The starting design is a 93-residue minibinder that lays one strand alongside a strand of its target, an anti-anti-sigma factor from Actinomycetes, and reaches across to a neighbouring target helix. All structures and binding changes described here are computed predictions, and none has been measured.

The target's sequence: MIPNQRQSLHVTLTRPQRDTTIVHLAGDLDDRSLSALEELLTHRLRSCLRTVVVDLTELAYLSPRASDLLTRQAGQASRYHTHLVILPHTPIPDIHHTAQAPISALP

The starting binder's sequence: MSEEERRLIEEVQREIREIMREYGMERYALVYIEEYAGGKTLVLEFRRELRKEPRKLAAFLAALKRLLRRYRDRFDSAIRIDDNPQIYLYPKR

The predicted pose of the binder on its target:
């Protein structure tokens, strides 16, 4: 049986480069933290950053409202001259986890 | 980074989240770890709309102040004000 407990949202920010921030999310992303996350992302998109990455690959739960928020943010990112990249949840890698491009690799 | 430092950061982060939940602050703030150049900083970032809730803010800040006093020998702190206020907690060496 999978436990039916709600996890808190866990957030980590990394800066692989001066102009790039990665927002790593784990646990549950739902209405409890959604507005605060929205403001965090908006401030990063308005900043001097060229790229903001939202990493959902370790997220346990993504609510529909949170998914809608991230889609809207991505659609608006070009107005701030900032690239918003979203990394979706990825299946657990195995020995065949090489070079297979997802759908975005084809125009 | 040392295992002791990692455990300390995670412990304080968990305590802050518990205070946030107790005071209804989850929609007004995020606590997160920021990593850059091999260092880790614990950050508490507030929404601007929090100033519309002065009693909630005051109660939360009192609880947070008590927590930070318990850890004063373990962290240096700074307040940064951009669009949103931020409290930065830097583990001491």
């Amino acid at each position: 049986m999978i436990p039916n407990q709600r996890q808190s949202l866990h957030v980590t920010l990394t800066r692989p480069q001066r102009d790039t921030t990665i927002v790593h999310l784990a646990g549950d992303l739902d209405d409890r933290s959604l507005s605060a996350l929205e403001e965090l992302l908006t401030h990063r998109l308005r900043s001097c950053l060229r790229t903001v990455v939202v990493d959902l690959t370790e997220l346990a739960y993504l609510s529909p409202r949170a998914s809608d928020l991230l889609t809207r943010q991505a659609g608006q990112a070009s107005r701030y001259h900032t690239h918003l990249v979203i990394l979706p949840h990825t299946p657990i890698p195995d020995i065949h986890h090489t070079a297979q491009a997802p759908i975005s690799a084809l125009p | 980074m040392s295992e002791e430092e990692r455990r300390l950061i995670e412990e304080v982060q968990r305590e802050i989240r518990e205070i946030m939940r107790e005071y209804g602050m989850e929609r007004y703030a995020l606590v997160y770890i920021e990593e850059y150049a091999g260092g880790k900083t614990l950050v508490l970032e507030f929404r601007r709309e929090l100033r519309k809730e002065p009693r909630k803010l005051a109660a939360f800040l009192a609880a947070l102040k008590r927590l930070l006093r318990r850890y004063r020998d373990r962290f240096d702190s700074a307040i940064r004000i951009d669009d949103n206020p931020q409290i930065y907690l830097y583990p001491k060496r």

The binder's Ile33 and Glu35 form backbone hydrogen bonds with the target's Val11, Leu13 and Arg15. Its Leu30 and Tyr32 cover a nonpolar target patch made of Val11, Leu13, Ala36, Leu37 and Leu40, while its Glu45 and Arg47 form salt bridges with the target's Arg44 and Glu39, respectively. Each step mutates the best binder so far, called the parent.

In which direction does mutating leucine 30 to isoleucine shift predicted affinity? Upward, and this variant becomes the parent. On the binder's first strand, Leu30 rests against the target's Ala36, Leu37 and Leu40. Isoleucine keeps those contacts and adds the target's Val11. It is similarly nonpolar but branches closer to the backbone, a shape that may better fill the space between the target's strand and helix.

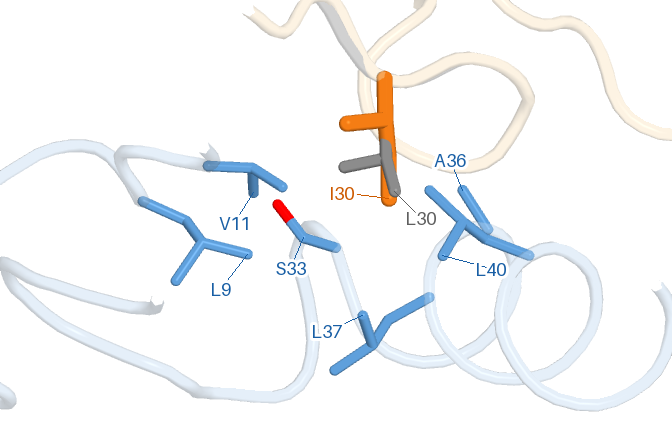
Leucine 30 (gray) to isoleucine (orange), with target residues including Val11, Ala36, Leu37 and Leu40 in blue. Dashes in these pictures mark polar contacts in a single prediction; the description keeps to bonds found in a majority of the models.

Would changing arginine 47 to leucine loosen the binder's grip? Yes, its predicted grip loosens greatly, and the parent stays. From a loop, Arg47 lies against the target's Ser35, Ala36 and Glu39 and pairs its charge with that glutamate. The variant has no reliable bound arrangement, plausibly because leucine cannot supply the salt bridge.

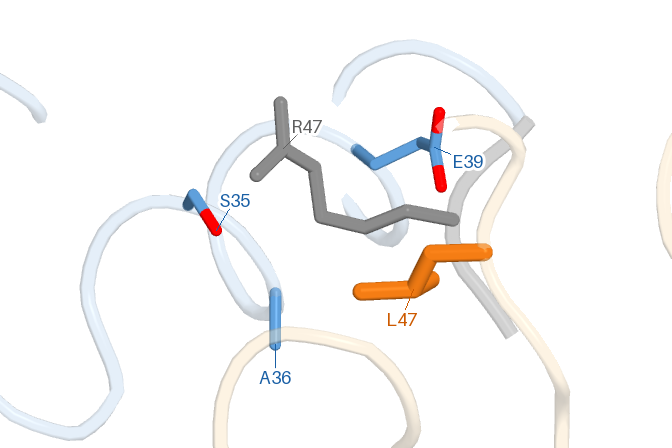
Arginine 47 to leucine, beside the target's Ser35, Ala36 and Glu39.

Up, down or flat: how does binding respond to isoleucine 30 to valine, tyrosine 32 to phenylalanine and glutamate 45 to glycine? Far down, in the prediction, so none is kept. The binder can no longer be placed with confidence. Valine offers the nonpolar patch less surface, and the other mutations remove the hydroxyl and carboxylate that engage the target's Arg44. Any of these could contribute.

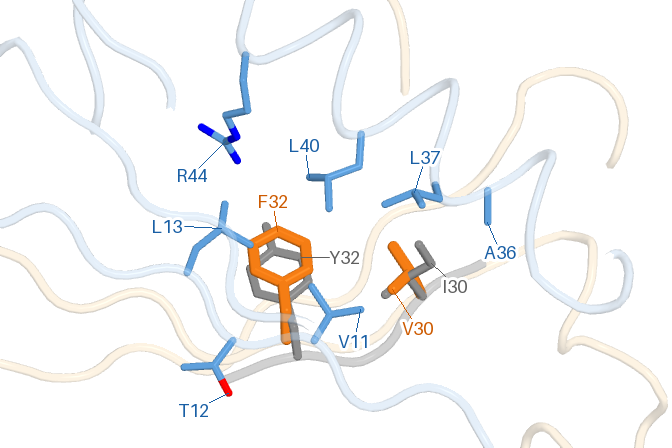
Tyrosine 32 to phenylalanine and isoleucine 30 to valine, near the target's Val11, Leu13, Leu40 and Arg44.

Which way does tyrosine 36 to glutamate move affinity? Downward; affinity likely drops, and tyrosine stays. This first-strand ring lies against the target's Arg15, which glutamate hardly reaches despite its opposite charge. The binder's Arg21 and Glu34 also lose contact with the target's Ser8 and Leu13. A broad ring may serve better here than a charge that forms no salt bridge.

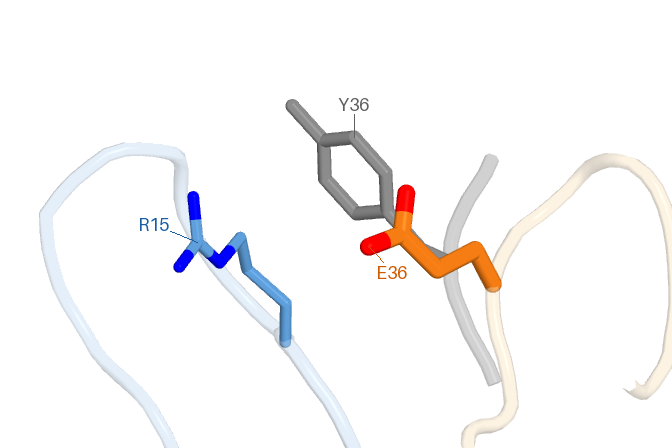
Tyrosine 36 to glutamate, beside the target's Arg15.

Would a variant with glutamate 26 to tyrosine, valine 31 to tyrosine and tyrosine 36 to glutamine lose grip? Yes, it is predicted to hold far more weakly, and it is dropped. In the parent, Glu26 and Tyr36 lean on the target's Arg32 and Arg15, while Val31 only grazes the target's Val11. Added bulk or the loss of the Tyr36 ring could be responsible, but no dependable complex emerges to show which.

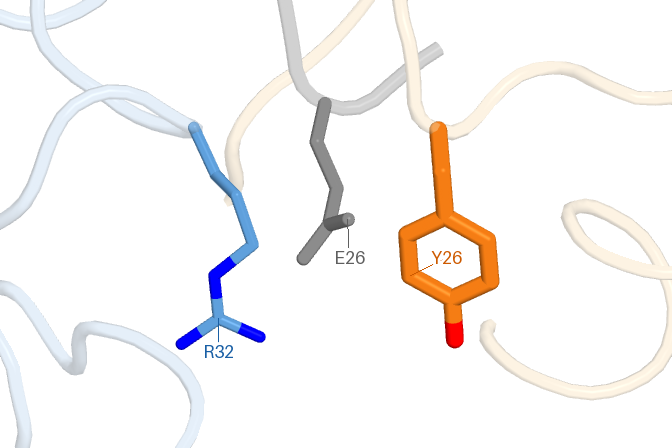
Glutamate 26 to tyrosine, beside the target's Arg32.

Does binding go up, go down or stay flat with isoleucine 30 to lysine, glutamate 34 to aspartate and aspartate 83 to alanine? Computed binding falls steeply, the binder's placement becomes uncertain, and the parent stands. Lysine would bring a charge into the nonpolar patch, which is usually costly. However, Glu34 touches the target's Leu13, and Asp83 meets the target's His43 and Arg46, so shortening those side chains may also matter.

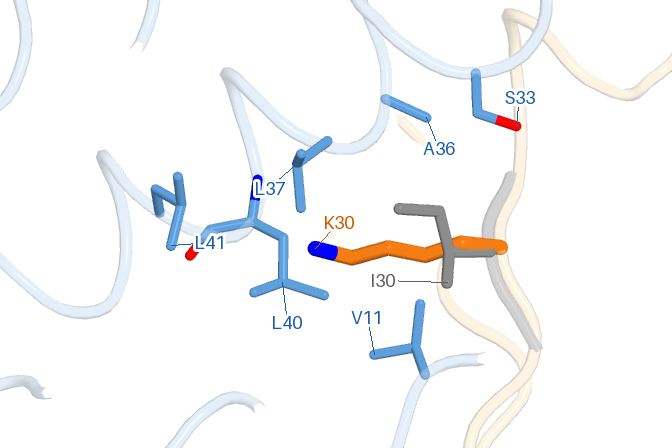
Isoleucine 30 to lysine, overlaid on the parent's pose, near the target's Val11, Ala36, Leu37 and Leu40.

In which direction does glutamate 45 to isoleucine shift affinity? Sharply downward, by prediction, so glutamate remains. This mutation on the binder's second strand removes the salt bridge to the target's Arg44 and leaves no trustworthy binding arrangement. Isoleucine apparently offers nothing that makes up for the lost charge pair.

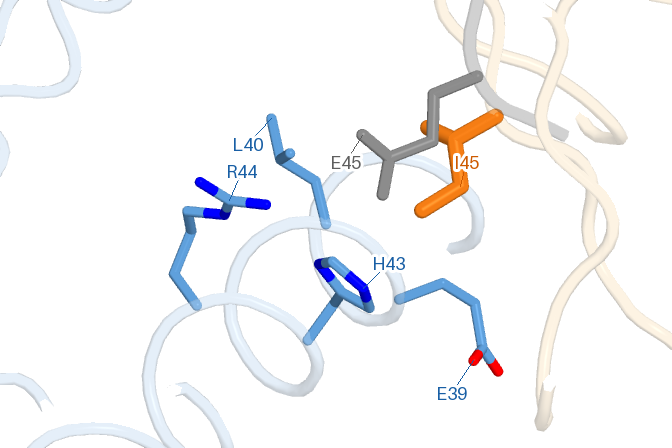
Glutamate 45 to isoleucine, with the target's Glu39, Leu40, His43 and Arg44.

Would mutating arginine 27 to proline loosen the grip? No, the modelled grip tightens, and proline enters the parent. This loop position's backbone hydrogen bond moves from the target's Arg32 to its Ala36. The binder's Asn84 shifts from the target's Glu39 to His43, while some first-strand contacts lapse. Proline restricts the backbone and may settle the loop favorably, though these mixed changes do not clearly explain the gain.

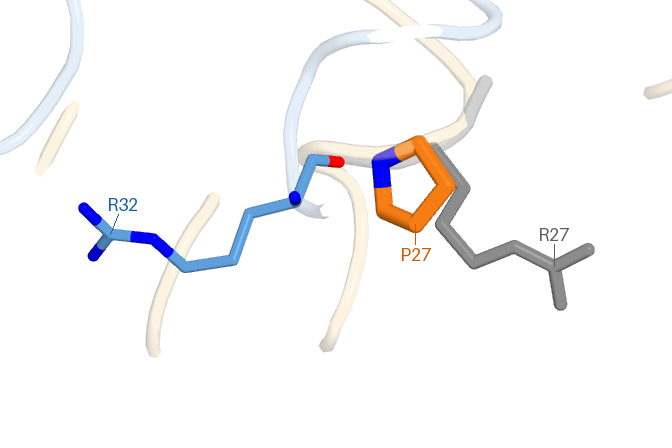
Arginine 27 to proline, beside the target's Arg32.

Up, down or flat: what does glutamate 45 to phenylalanine do to binding? Predicted binding goes up by a large margin, and the mutation is carried forward. In place of the salt bridge to the target's Arg44, the ring settles against the target's Glu39, Leu40 and His43. The binder's Tyr32 loses its hydrogen bond to Arg44, its Asp82 gains one to His43, and its Asn84 bonds to Glu39 again. Since isoleucine fares badly here, albeit in an earlier parent, nonpolar character alone seems insufficient. The reach and flat face of a ring probably suit this helix surface.

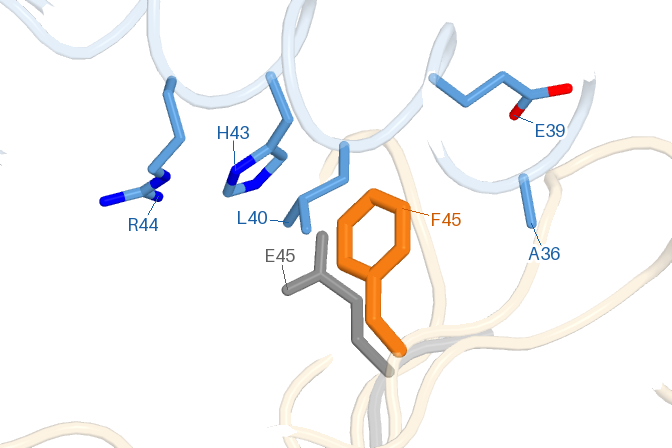
Glutamate 45 to phenylalanine, with the target's Glu39, Leu40, His43 and Arg44.

Which way does arginine 21 to glutamate push affinity? Neither way; affinity is likely about unchanged, and the parent stays. From the binder's first helix, either side chain hydrogen bonds to the target's Ser8. A serine hydroxyl can both donate and accept, which may be why reversing the charge is tolerated.

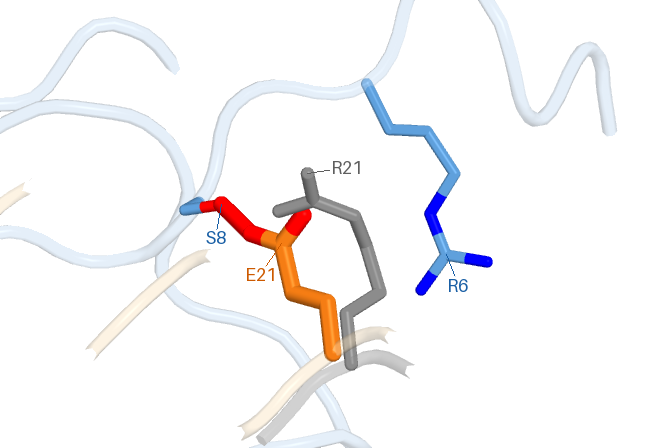
Arginine 21 to glutamate, near the target's Arg6 and Ser8.

Would arginine 47 to leucine cost the present parent its grip? Yes, a much looser grip is expected, and arginine stays. This time the contacts can be read: leucine still touches the target's Ser35, Ala36 and Glu39, but the salt bridge is gone. The binder's Ile30 also slips off the target's Leu37 and Leu40, suggesting that the charge pair helps keep the nonpolar core seated.

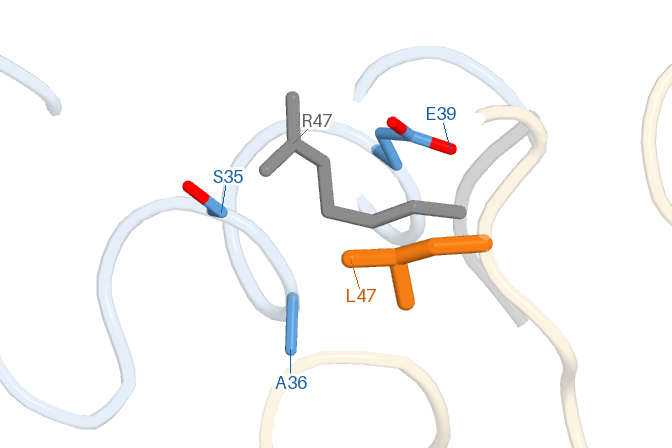
Arginine 47 to leucine, with the target's Ser35, Ala36 and Glu39.

Is binding up, down or flat after glutamate 15 to arginine? Essentially flat in the prediction, so the mutation is not kept. Neither side chain at this position in the binder's first helix makes lasting contact with the target, which probably explains why its charge matters little.

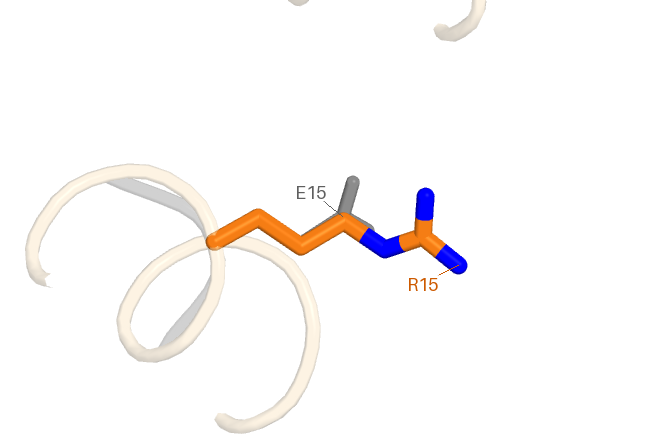
Glutamate 15 to arginine, with no target residue near enough to draw.

In which direction do glutamine 13 to asparagine, proline 27 to arginine and glutamate 34 to tryptophan shift affinity? Upward; affinity likely rises, and all three enter the parent. Where Glu34 reaches only the target's Leu13, tryptophan spreads across Leu13, Thr14 and Arg15. Pro27 makes only glancing contact in this parent, and arginine restores the backbone bond to the target's Arg32. Asn13 gives up glutamine's hydrogen bonds to the target's His10 and Val11, while the binder's Arg17 gains one to the target's Ser8. The broad tryptophan ring is a plausible contributor, but its effect is not isolated.

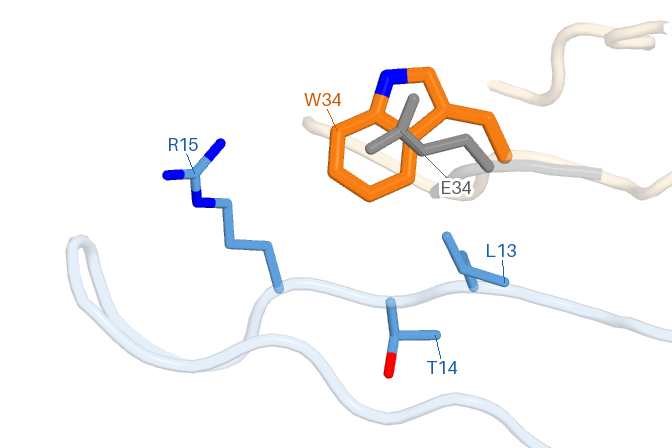
Glutamate 34 to tryptophan, beside the target's Leu13, Thr14 and Arg15.

Would the binder lose grip with tyrosine 28 to histidine, isoleucine 30 to arginine and arginine 48 to phenylalanine? Yes, its predicted hold weakens severely, with no convincing bound position, and the parent remains. Tyr28 only brushes the target's Ala36, and Arg48 bonds to the target's Glu39 through its backbone. Suspicion therefore falls on Arg30, which would put charge in the nonpolar patch as lysine would, though neither is tested alone.

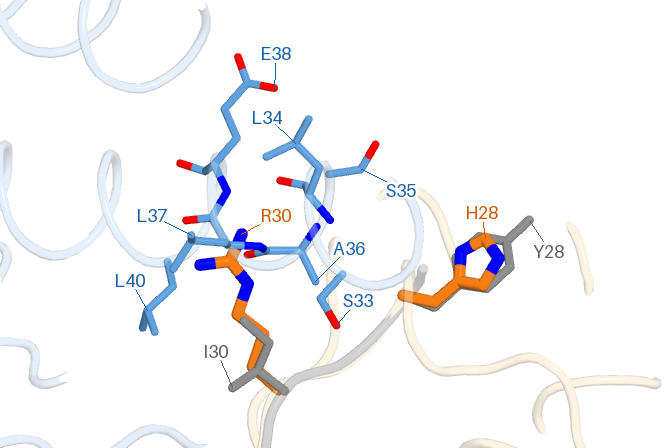
Isoleucine 30 to arginine and tyrosine 28 to histidine, overlaid on the parent's pose, near the target's Ala36, Leu37 and Leu40.

Up, down or flat: how does aspartate 82 to proline affect binding? Computed binding is about flat, and aspartate stays. This binder loop loses its hydrogen bond and packing with the target's His43, while the binder's Glu26 gains a salt bridge to the target's Arg32. Either the changes offset each other or the loop contacts contribute little.

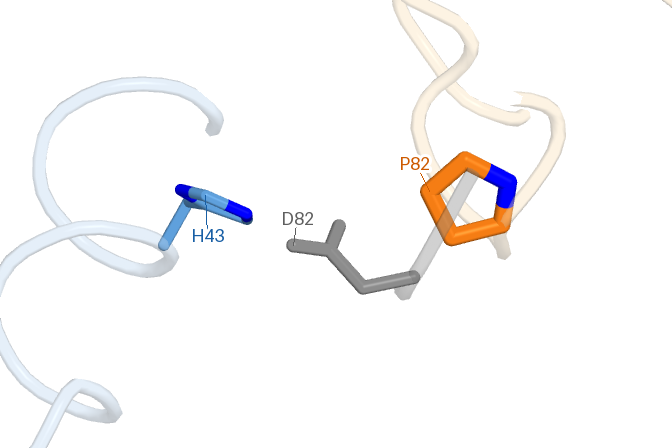
Aspartate 82 to proline, beside the target's His43.

Which way does affinity move with arginine 17 to glutamine, phenylalanine 45 to arginine and asparagine 84 to glycine? Downward; it likely drops a long way, and the variant is set aside. Arg45 still touches the target's Leu40 and His43 but brings positive charge close to the target's Arg44. Gly84 loses asparagine's contacts with the target's Glu39 and His43, and Gln17 leaves the target's His10 for the backbone of Leu9. Exchanging a fitted ring for charge repulsion may explain much of the loss.

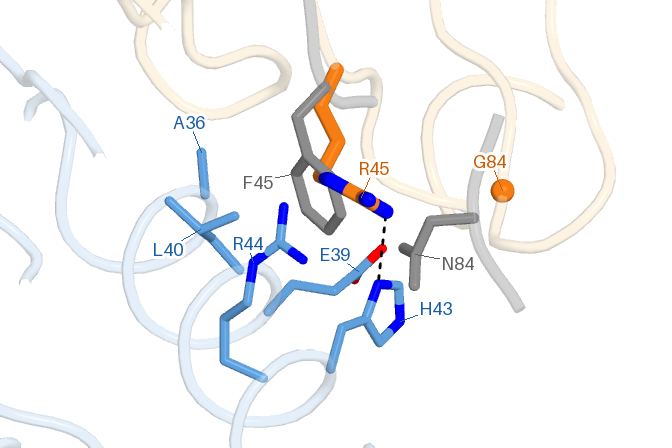
Phenylalanine 45 to arginine and asparagine 84 to glycine, near the target's Glu39, Leu40, His43 and Arg44.

Would arginine 17 to glutamine, arginine 48 to alanine and aspartate 82 to proline loosen the grip? No, the expected grip is much the same, and the parent is retained. Gln17 loses arginine's hydrogen bonds to the target's Ser8 and His10, and Pro82 lets go of the target's His43. Ala48 keeps the bond to the target's Glu39, which needs only the binder's backbone. Tolerance of Gln17 here suggests that the previous step's loss comes mainly from binder position 45, 84 or both.

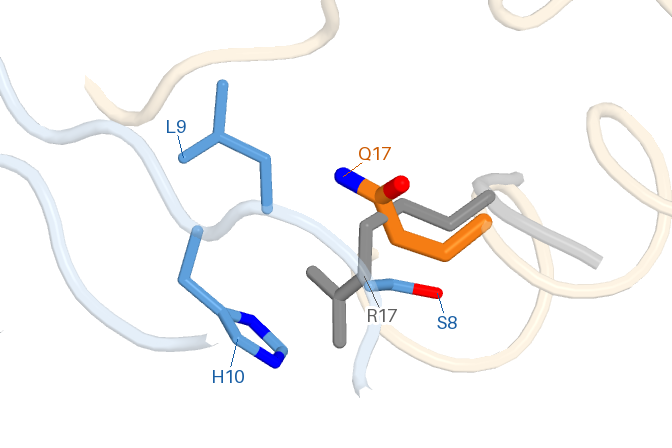
Arginine 17 to glutamine, with the target's Ser8, Leu9 and His10.

Is binding up, down or flat with phenylalanine 45 to glutamine, arginine 48 to histidine and asparagine 84 to lysine? Far down, as modelled, so none is adopted. Gln45 and His48 hydrogen bond to the target's His43 and Glu39, respectively, but the ring's packing is gone and the binder's Ile30 leaves the target's Leu40. Lys84 loses the bond to Glu39 and approaches the target's like-charged Arg44. Poorer packing and repulsion may both contribute.

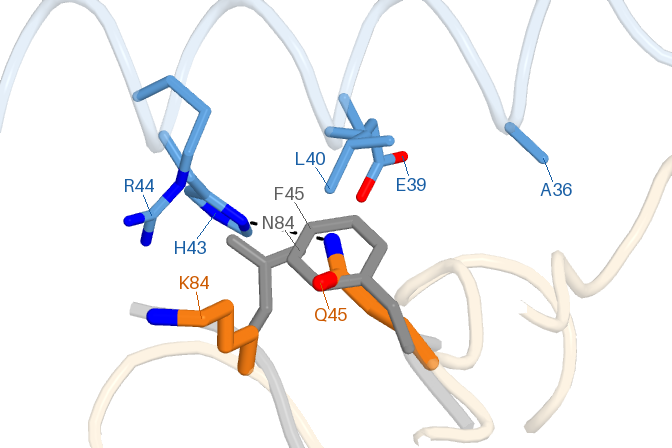
Phenylalanine 45 to glutamine and asparagine 84 to lysine, near the target's Glu39, Leu40, His43 and Arg44.

In which direction does alanine 29 to glutamate shift affinity? Steeply downward, by prediction, and alanine stays. This first-strand residue only skims the target's Ala36, yet the variant cannot be placed reliably. So light a contact does not explain the loss; there may simply be no room for a longer, charged side chain.

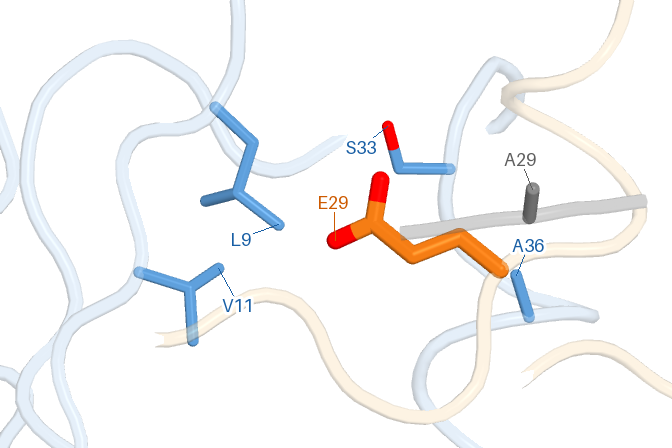
Alanine 29 to glutamate, overlaid on the parent's pose, near the target's Leu9, Val11, Ser33 and Ala36.

The best design overall carries glutamine 13 to asparagine, leucine 30 to isoleucine, glutamate 34 to tryptophan and glutamate 45 to phenylalanine. It is predicted to bind far better than the start, with a confidently modelled interface.

Its sequence: MSEEERRLIEEVNREIREIMREYGMERYAIVYIWEYAGGKTLVLFFRRELRKEPRKLAAFLAALKRLLRRYRDRFDSAIRIDDNPQIYLYPKR

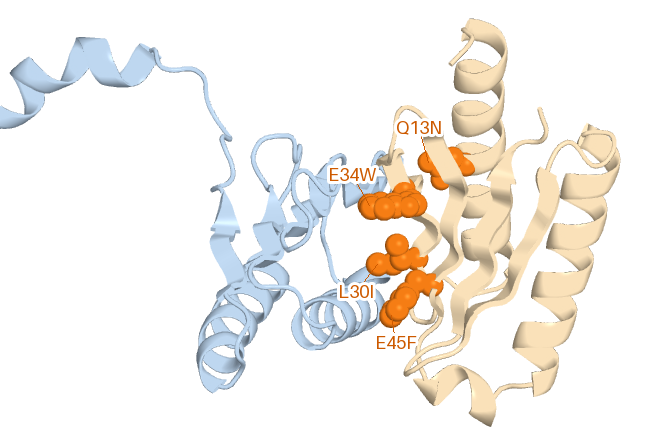
The whole final complex, with the target pale blue, the binder pale orange and side chains that differ from the start as orange spheres.

For this target, the predictions favor a binder strand that pairs with the backbone of the target's Val11 and Leu13, with nonpolar side chains covering the adjoining patch. In the binder, that means isoleucine at position 30 alongside Tyr32, and phenylalanine at 45 against the target's Leu40 and His43. Binder position 47 favors arginine, apparently for its salt bridge to the target's Glu39. Tyrosine is preferred to glutamate at 36, and tryptophan at 34 looks useful, though it is tested only in combination.

The predictions disfavor isoleucine at binder position 45, leucine at 47 and glutamate in place of the small Ala29. Combined mutations also caution against charge at 30, glutamine at 45, and positive side chains at 45 or 84 near the target's Arg44. Binder positions 15, 17, 21, 48 and 82 tolerate the substitutions made in the neutral steps and appear to offer more freedom.